Target, a VapC family toxin of a type II toxin-antitoxin system from Verrucomicrobiales: MKLLFDTQAFLWWCLVAPQMTPAALAALDEAEQVFLSPVTLWEIGLKGSGRGFDFDLPKDWETVLPAHAERYQISWLAISPRHCRLIQDLPFHHRDPFDRMLIAQALEGGLSVIGSDEQFEKYGVERIW

Starting binder, a nanobody: QVQLQESGGGLVQAGGSLRLSCAASGSIRRVPHAGWYRQAPGKQRELVAAIKNPVITEYANSVKGRFTISRDNAANTVYLQMNSLKPEDTAVYYCNVKKYASDGTEYDYWGQGTQVTVSS

Predicted complex (target, then binder):
């Protein structure tokens, strides 16, 4: 099983939040590969500049969060031209550009998404939560 | 299924140091809880230190500043560095790992323990 974090699930995992489900924790433990997209860090950076961001992250989060991921053998999943092309073909169940890129990466790689958003399933992406 | 084996215990003088290791036979690289417990004769087993993924560590008040828990997920191993040891640290030290099944069932795995003896 190969997994891709959505942004919210990754942040909940990093903060040991009670929103993390036993099913998600079991999948992360059992998975052969777990991936993190640079899109997650982009979203964190963008939302951190606004007033609506609810996560209390350290000032050096851009060093801390990748270091946590590496310690737990979570690999970067780079964005490719193929991923960008796939977005064009996605139906309009989401308008959030960050989620649309995660969906494209999951579809291209055959990855299951760790995330609470049920709408990922509308794209044929397996979701674990 | 995980089997845990502790090592690194032994006899040490007060003020000394020991490093305990807990090697797992199955993967523990992303388990939600890995920890060390200890049990002195005639006492109940107590938490010494725990790592909750990925940022939370807990320590018993009696060991804060002296003991450090760490993990090496590539080596499938959990460590306890014990510095400034005191006679009251004398106990059998047990490694513990908690896993979840997909249906929410929690499994606890325990090692057999390693003796630590601190002489005055």
């Amino acid at each position: 099983m190969k997994l891709l974090f959505d942004t919210q699930a990754f942040l909940w995992w990093c903060l040991v939040a009670p929103q993390m489900t036993p099913a998600a924790l079991a999948a992360l433990d059992e998975a052969e590969q777990v991936f993190l997209s640079p899109v997650t860090l982009w979203e964190i950076g963008l939302k951190g500049s606004g007033r609506g961001f609810d996560f209390d992250l350290p000032k050096d989060w851009e060093t801390v969060l990748p270091a946590h991921a590496e310690r737990y053998q979570i690999s970067w999943l780079a964005i490719s031209p193929r991923h960008c092309r796939l977005i064009q073909d996605l139906p309009f169940h989401h308008r959030d550009p960050f989620d649309r890129m995660l969906i494209a990466q999951a579809l291209e790689g055959g990855l299951s998404v760790i995330g609470s958003d049920e709408q990922f399933e509308k794209y044929g992406v397996e979701r674990i939560w | 299924q995980v089997q845990l084996q502790e090592s690194g215990g032994g006899l040490v003088q007060a003020g000394g140091s020991l490093r305990l290791s807990c090697a797992a036979s199955g993967s523990i690289r992303r388990v939600p809880h890995a920890g060390w417990y200890r049990q002195a004769p005639g006492k109940q087993r107590e938490l010494v230190a725990a790592i909750k993924n990925p940022v939370i560590t807990e320590y018993a008040n009696s060991v804060k500043g002296r003991f450090t828990i760490s993990r090496d997920n590539a080596a499938n191993t959990v460590y306890l560095q014990m510095n400034s040891l005191k006679p009251e640290d004398t106990a059998v030290y047990y490694c513990n790992v908690k896993k979840y099944a997909s249906d929410g069932t929690e499994y606890d795995y325990w090692g057999q323990g390693t003796q630590v003896t601190v002489s005055s």

The site was largely helical. In the starting model, the binder's CDR1 reached the target backbone around Leu28 and Tyr72, CDR2 covered a patch including target Trp13, Cys14, Val16 and His68, and CDR3 met target Pro22, Leu25 and Asp29. Numbering here is sequential along each chain and follows no antibody scheme.

Nothing was measured: the structures were predicted, and every statement about binding was inferred from them. Each candidate was made from, and compared with, the best design up to that point, called the reference.

## Candidate 1: position 100

The swap p.Tyr100Ala brought a large predicted loss. The binder's tyrosine had rested against target Pro22 and Leu25, and with alanine the model found no reliable binding arrangement. A methyl group was probably too small to cover this nonpolar patch.

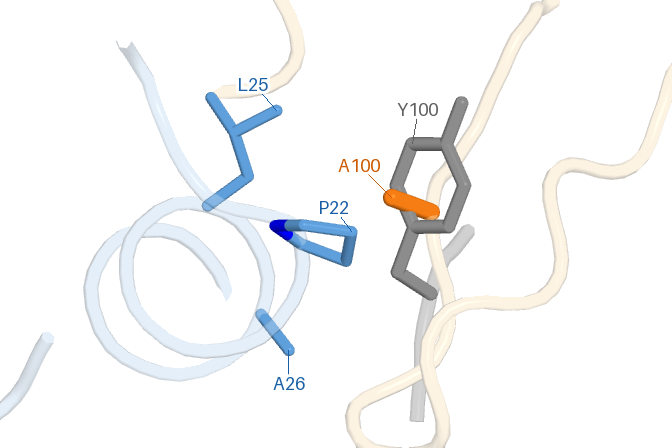
The p.Tyr100Ala swap near target Pro22, Leu25 and Ala26, with the old side chain gray, the new one orange and target residues blue. In every panel, a dashed line is a polar contact in that particular model; the text follows the consensus of the predictions, so the two can differ.

## Candidate 2: position 31

With p.Val31Gln, predicted affinity fell sharply. Binder Val31 had only grazed target Asp29, so lost contacts hardly explained why the complex became uncertain. The branched valine may have helped shape CDR1.

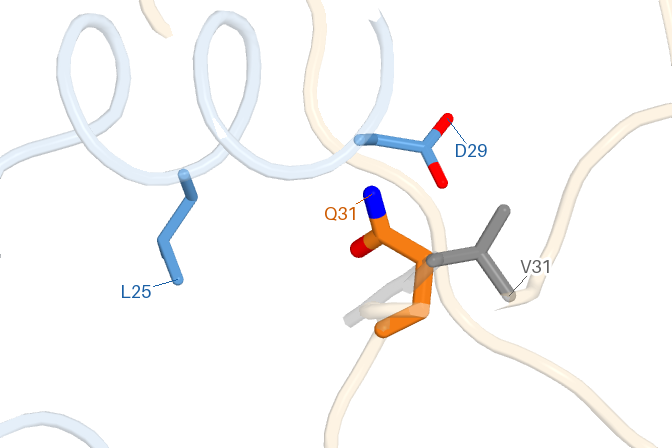
The p.Val31Gln swap beside target Leu25 and Asp29.

## Candidate 3: position 53

The swap p.Asn53Ser left predicted binding about the same. Asparagine had touched and hydrogen-bonded to target Tyr72, whereas serine bonded to the backbone of target Cys14 and lay against Val16. Binder Pro54 gained a backbone hydrogen bond to target His68, and binder Ile56 reached target Leu15. The exchange apparently balanced out, and the starting design remained the reference.

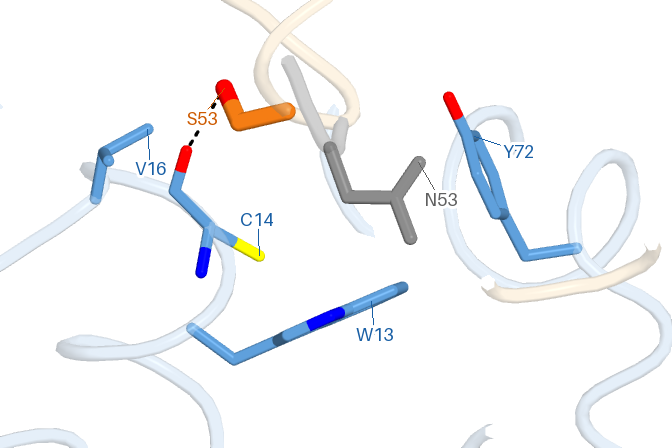
The p.Asn53Ser swap among target Cys14, Val16 and Tyr72.

## Candidate 4: position 30

By the model, p.Arg30Tyr made the nanobody far less likely to bind. Arginine had hydrogen-bonded to the target backbone at Leu28, Ala31, Tyr72 and Gln73 while packing against Leu28 and Val34. Tyrosine yielded no credible complex. Arginine's guanidinium group can donate hydrogen bonds in several directions, an arrangement that a hydroxyl on a rigid ring probably could not reproduce.

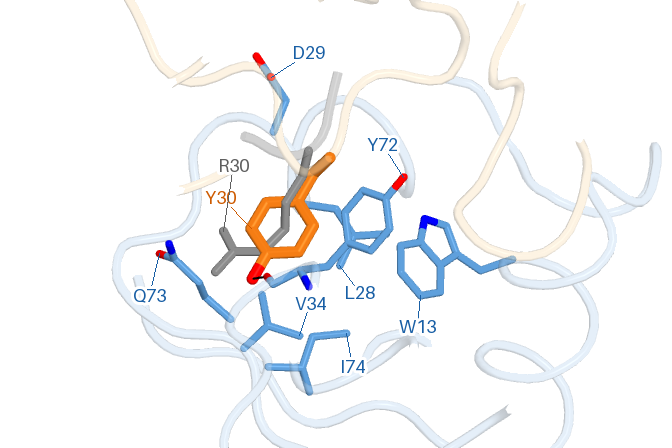
The p.Arg30Tyr swap near target Leu28, Val34, Tyr72 and Gln73.

## Candidate 5: position 55

The swap p.Val55Met was predicted to improve binding. Valine had packed only against target His68. Methionine kept that contact, added target Cys14, Leu15, Pro58 and Leu65, and formed a backbone-to-backbone hydrogen bond with Cys14. The backbone of binder Pro54 also bonded to target His68.

The longer, flexible side chain seemed to fill a hydrophobic surface beyond valine's reach. This candidate became the reference, and in it binder Asn53 lay against target Cys14, Leu15 and Val16.

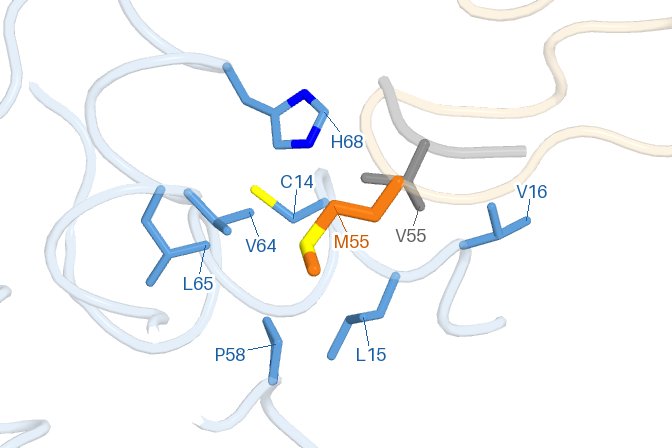
The p.Val55Met swap among target Cys14, Leu15, Pro58, Leu65 and His68.

## Candidate 6: positions 27 and 29

Together, p.Ser27Leu and p.Arg29Gly were predicted to impair binding severely. Binder Ser27 had scarcely met target Asp29, while binder Arg29 had hydrogen-bonded to the backbone of target Ala31. The variant could not be placed reliably. Glycine may have removed that bond and loosened the loop, but its effect was not separated from leucine's.

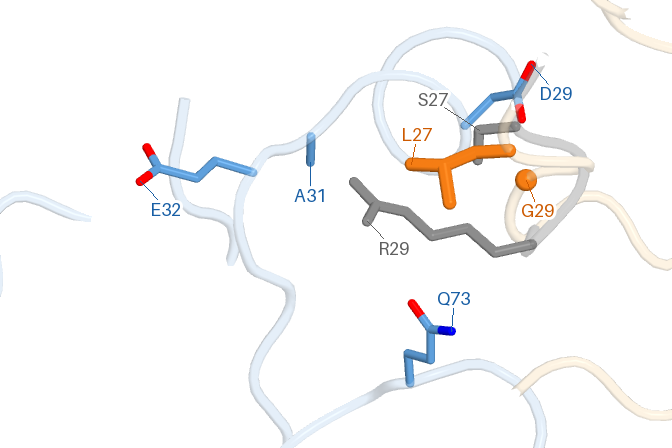
The p.Ser27Leu and p.Arg29Gly swaps near target Asp29, Ala31, Glu32 and Gln73.

## Candidate 7: positions 30 and 101

Combining p.Arg30Met with p.Ala101Trp gave a large predicted loss, and no dependable structure emerged. Methionine could mimic the nonpolar stem of binder Arg30 but offered no side-chain donors to the target backbone. Tryptophan added bulk where binder Ala101 had just brushed target Pro22 and Ala26. Either swap could have been responsible.

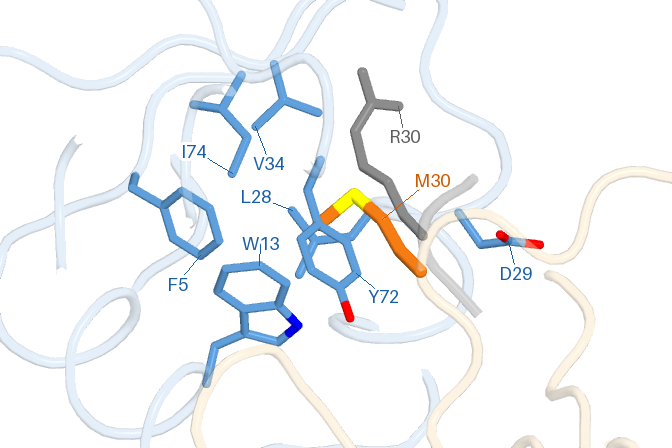
The p.Arg30Met swap near target Leu28, Val34 and Tyr72.

## Candidate 8: positions 30 and 53

With p.Arg30Tyr and p.Asn53Gln, predicted affinity fell steeply, and the binder's placement became uncertain. Tyrosine again removed arginine's links to the target backbone, while glutamine lengthened a side chain adjoining target Cys14, Leu15 and Val16. Since tyrosine alone had produced a large loss earlier, the pair revealed little about glutamine.

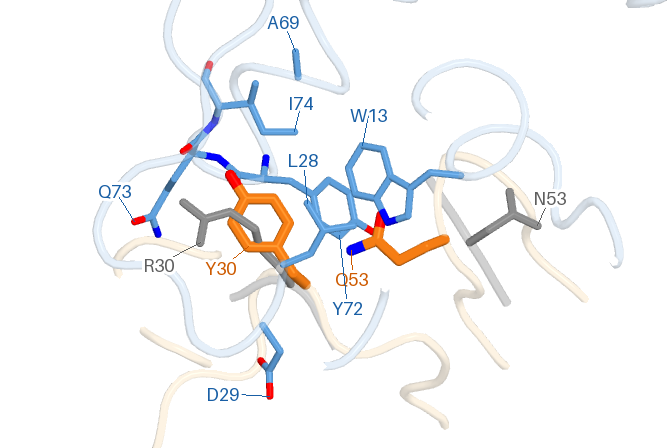
The p.Arg30Tyr and p.Asn53Gln swaps, overlaid on the reference pose, near target Trp13, Leu28 and Tyr72.

## Candidate 9: positions 100 and 102

A nanobody carrying p.Tyr100Leu and p.Ser102Asn was much less likely to bind, by the model. Binder Tyr100 had covered target Pro22 and Leu25, and binder Ser102 had skimmed target Ala23 and Ala26. Altered packing or crowding at the rim was plausible, but no trustworthy complex was available to distinguish them.

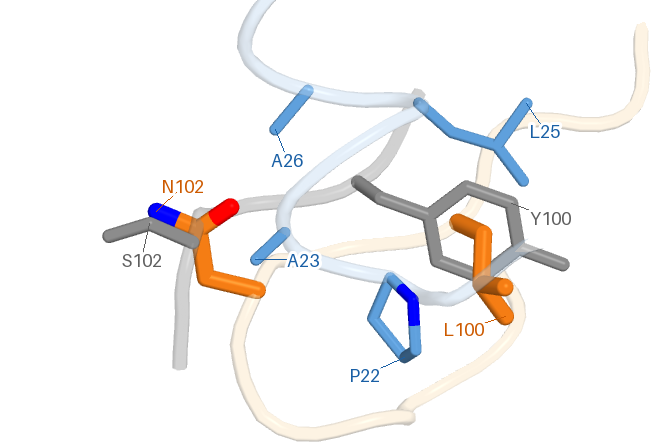
The p.Tyr100Leu and p.Ser102Asn swaps beside target Pro22, Ala23, Leu25 and Ala26.

## Candidate 10: positions 53 and 102

The pair p.Asn53Met and p.Ser102Leu produced a large predicted loss, with no convincing bound arrangement. Both replaced small polar side chains with larger hydrophobic ones, the first beside target Cys14, Leu15 and Val16, the second near target Ala23 and Ala26. Space may have been limited at either position.

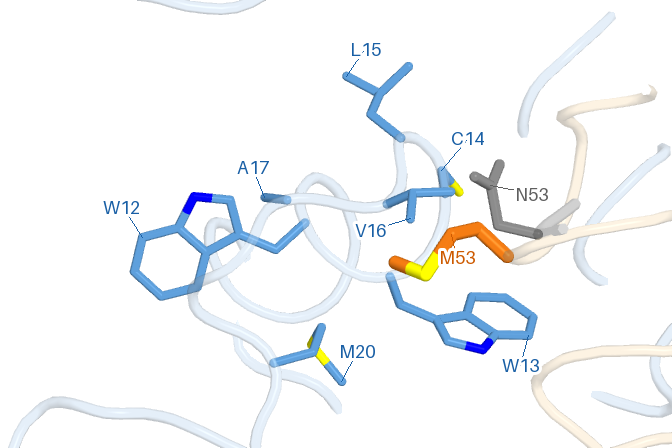
The p.Asn53Met swap, overlaid on the reference pose, near target Cys14, Leu15 and Val16.

## Candidate 11: positions 30 and 101

Introducing p.Arg30Lys and p.Ala101Pro was predicted to impair binding greatly, and the new contacts could not be assigned. Lysine retained the charge of binder Arg30 but lacked the broad, planar group that had bridged the target backbone. Proline, near target Pro22 and Ala26, may also have distorted CDR3, so lysine could not be blamed alone.

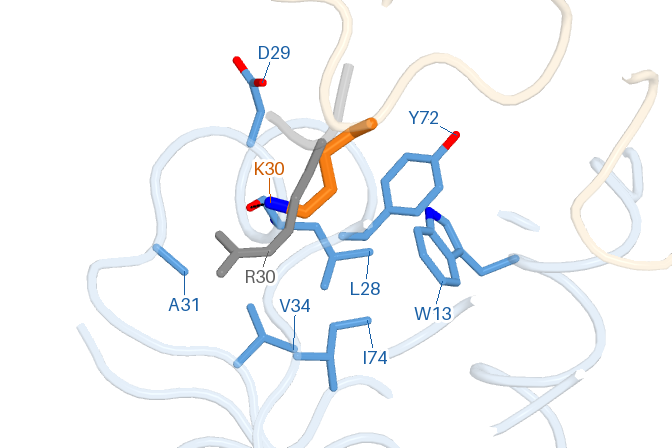
The p.Arg30Lys swap near target Leu28, Ala31, Val34 and Tyr72.

## Candidate 12: position 30

When p.Arg30Tyr was tried alone on the Met55 reference, predicted affinity again fell sharply. Without arginine's hydrogen bonds and its packing against target Leu28, Val34 and Tyr72, the model settled on no clear complex. The added CDR2 contacts evidently could not compensate.

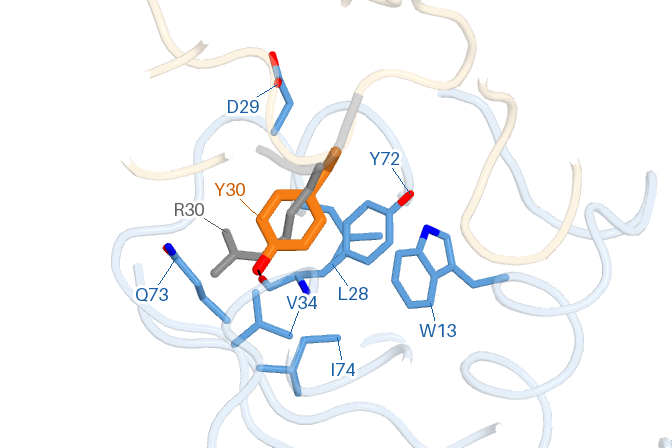
The p.Arg30Tyr swap among target Leu28, Val34, Tyr72 and Gln73.

## Candidate 13: position 100

After p.Tyr100Ile, predicted affinity was essentially unchanged. Isoleucine covered target Pro22 and Leu25 as tyrosine had, although binder Pro32 lost contact with target Leu25. This suggested that the patch did not require an aromatic ring or a hydroxyl. The reference kept tyrosine.

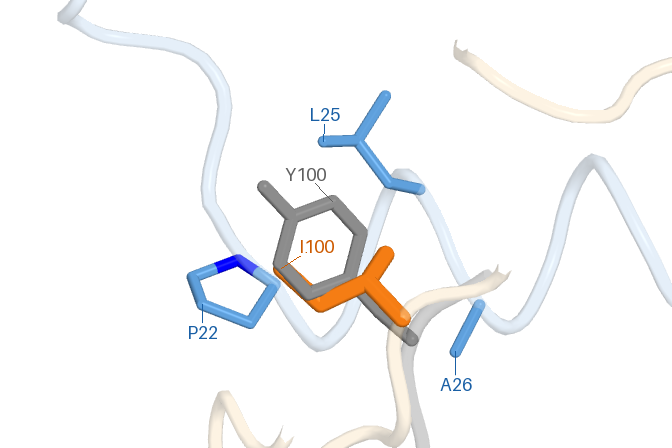
The p.Tyr100Ile swap beside target Pro22, Leu25 and Ala26.

## Candidate 14: positions 33 and 53

Together, p.His33Tyr and p.Asn53Ser gave a predicted gain. Neither residue at binder position 33 contacted the target consistently. At position 53, asparagine's packing against target Cys14, Leu15 and Val16 gave way to a serine hydrogen bond with the Cys14 backbone, with the Val16 contact retained.

Serine had been neutral in the starting design. It may have fitted better alongside binder Met55, or Tyr33 may have supported the loops indirectly, but neither explanation was isolated. Both swaps entered the reference.

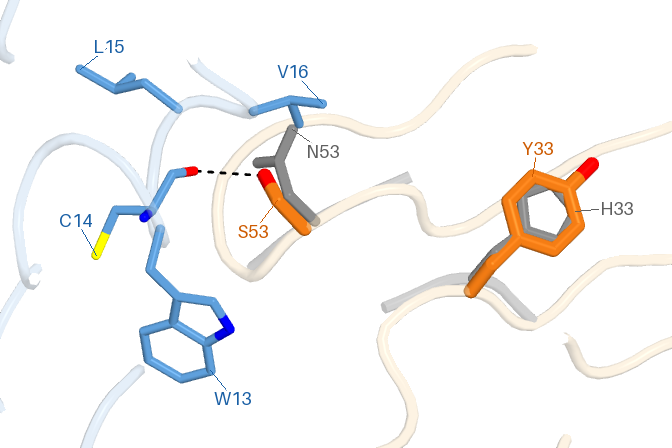
The p.His33Tyr and p.Asn53Ser swaps with target Trp13, Cys14, Leu15 and Val16.

## Candidate 15: position 100

On its own, p.Tyr100Leu made the nanobody less likely to bind, by the model. Leucine still met target Pro22 and Leu25, while binder Pro32 lost its contact with Leu25. Isoleucine had shown the same pattern without penalty on the previous reference, so the contacts did not explain the difference.

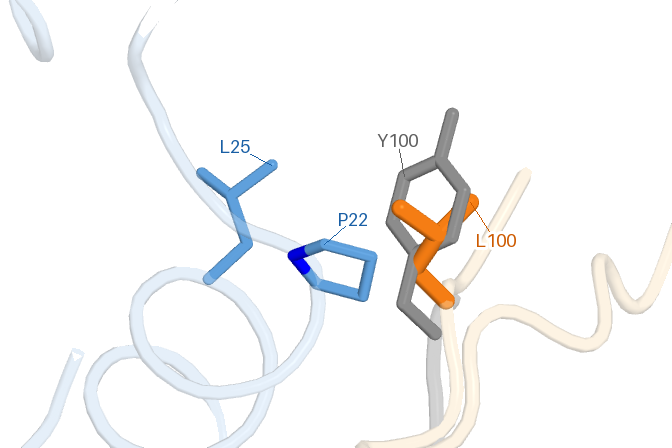
The p.Tyr100Leu swap beside target Pro22 and Leu25.

## Candidate 16: positions 54 and 100

With p.Pro54Tyr and p.Tyr100Phe came a large predicted loss. Binder Pro54 had nestled among target Trp13, Cys14, His68 and Tyr72, with a backbone hydrogen bond to His68. Tyrosine touched only target His68 and Arg71. Binder Met55 also lost its backbone bond to target Cys14 and its packing against Pro58 and His68. Phenylalanine preserved the contacts with target Pro22 and Leu25, making disruption of CDR2 the likelier, though unproven, cause.

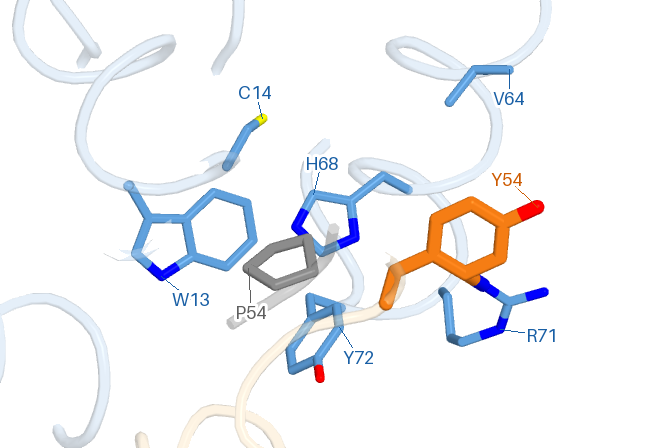
The p.Pro54Tyr swap among target Trp13, Cys14, His68, Arg71 and Tyr72.

## The resulting design

Candidate 14 was the best overall. It carried p.His33Tyr, p.Asn53Ser and p.Val55Met and, by the model, was far more likely to bind than the starting nanobody, with a confidently predicted interface.

Its sequence: QVQLQESGGGLVQAGGSLRLSCAASGSIRRVPYAGWYRQAPGKQRELVAAIKSPMITEYANSVKGRFTISRDNAANTVYLQMNSLKPEDTAVYYCNVKKYASDGTEYDYWGQGTQVTVSS

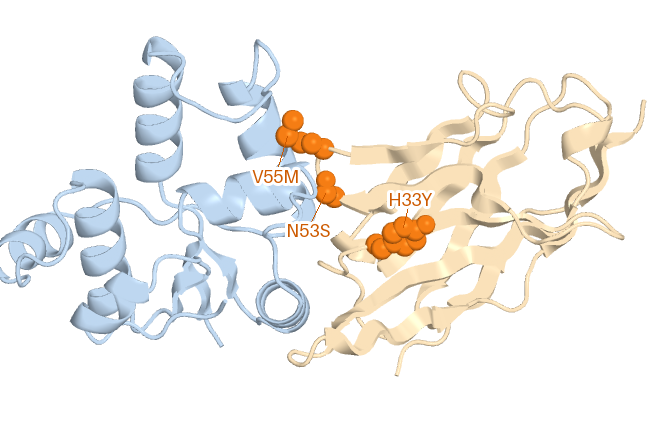
The final complex, with the target pale blue, the binder pale orange, and binder Tyr33, Ser53 and Met55 as orange spheres.

The predictions favored arginine at binder position 30, where it bridged separate stretches of target backbone. In CDR2 they favored a compact proline at 54 and a long, hydrophobic methionine at 55, around target Cys14 and His68. A small hydrogen-bonding serine at 53 was favored in combination with tyrosine at 33. In CDR3, tyrosine or isoleucine at 100 suited target Pro22 and Leu25, while binder Lys99, never varied, kept a salt bridge to target Asp29.

The predictions argued against tyrosine at binder position 30, glutamine at 31, and alanine or, less strongly, leucine at 100. Glycine at 29, methionine or lysine at 30, and larger residues at 27, 53, 54, 101 or 102 appeared only in unfavorable pairs, so the case for avoiding each was less certain.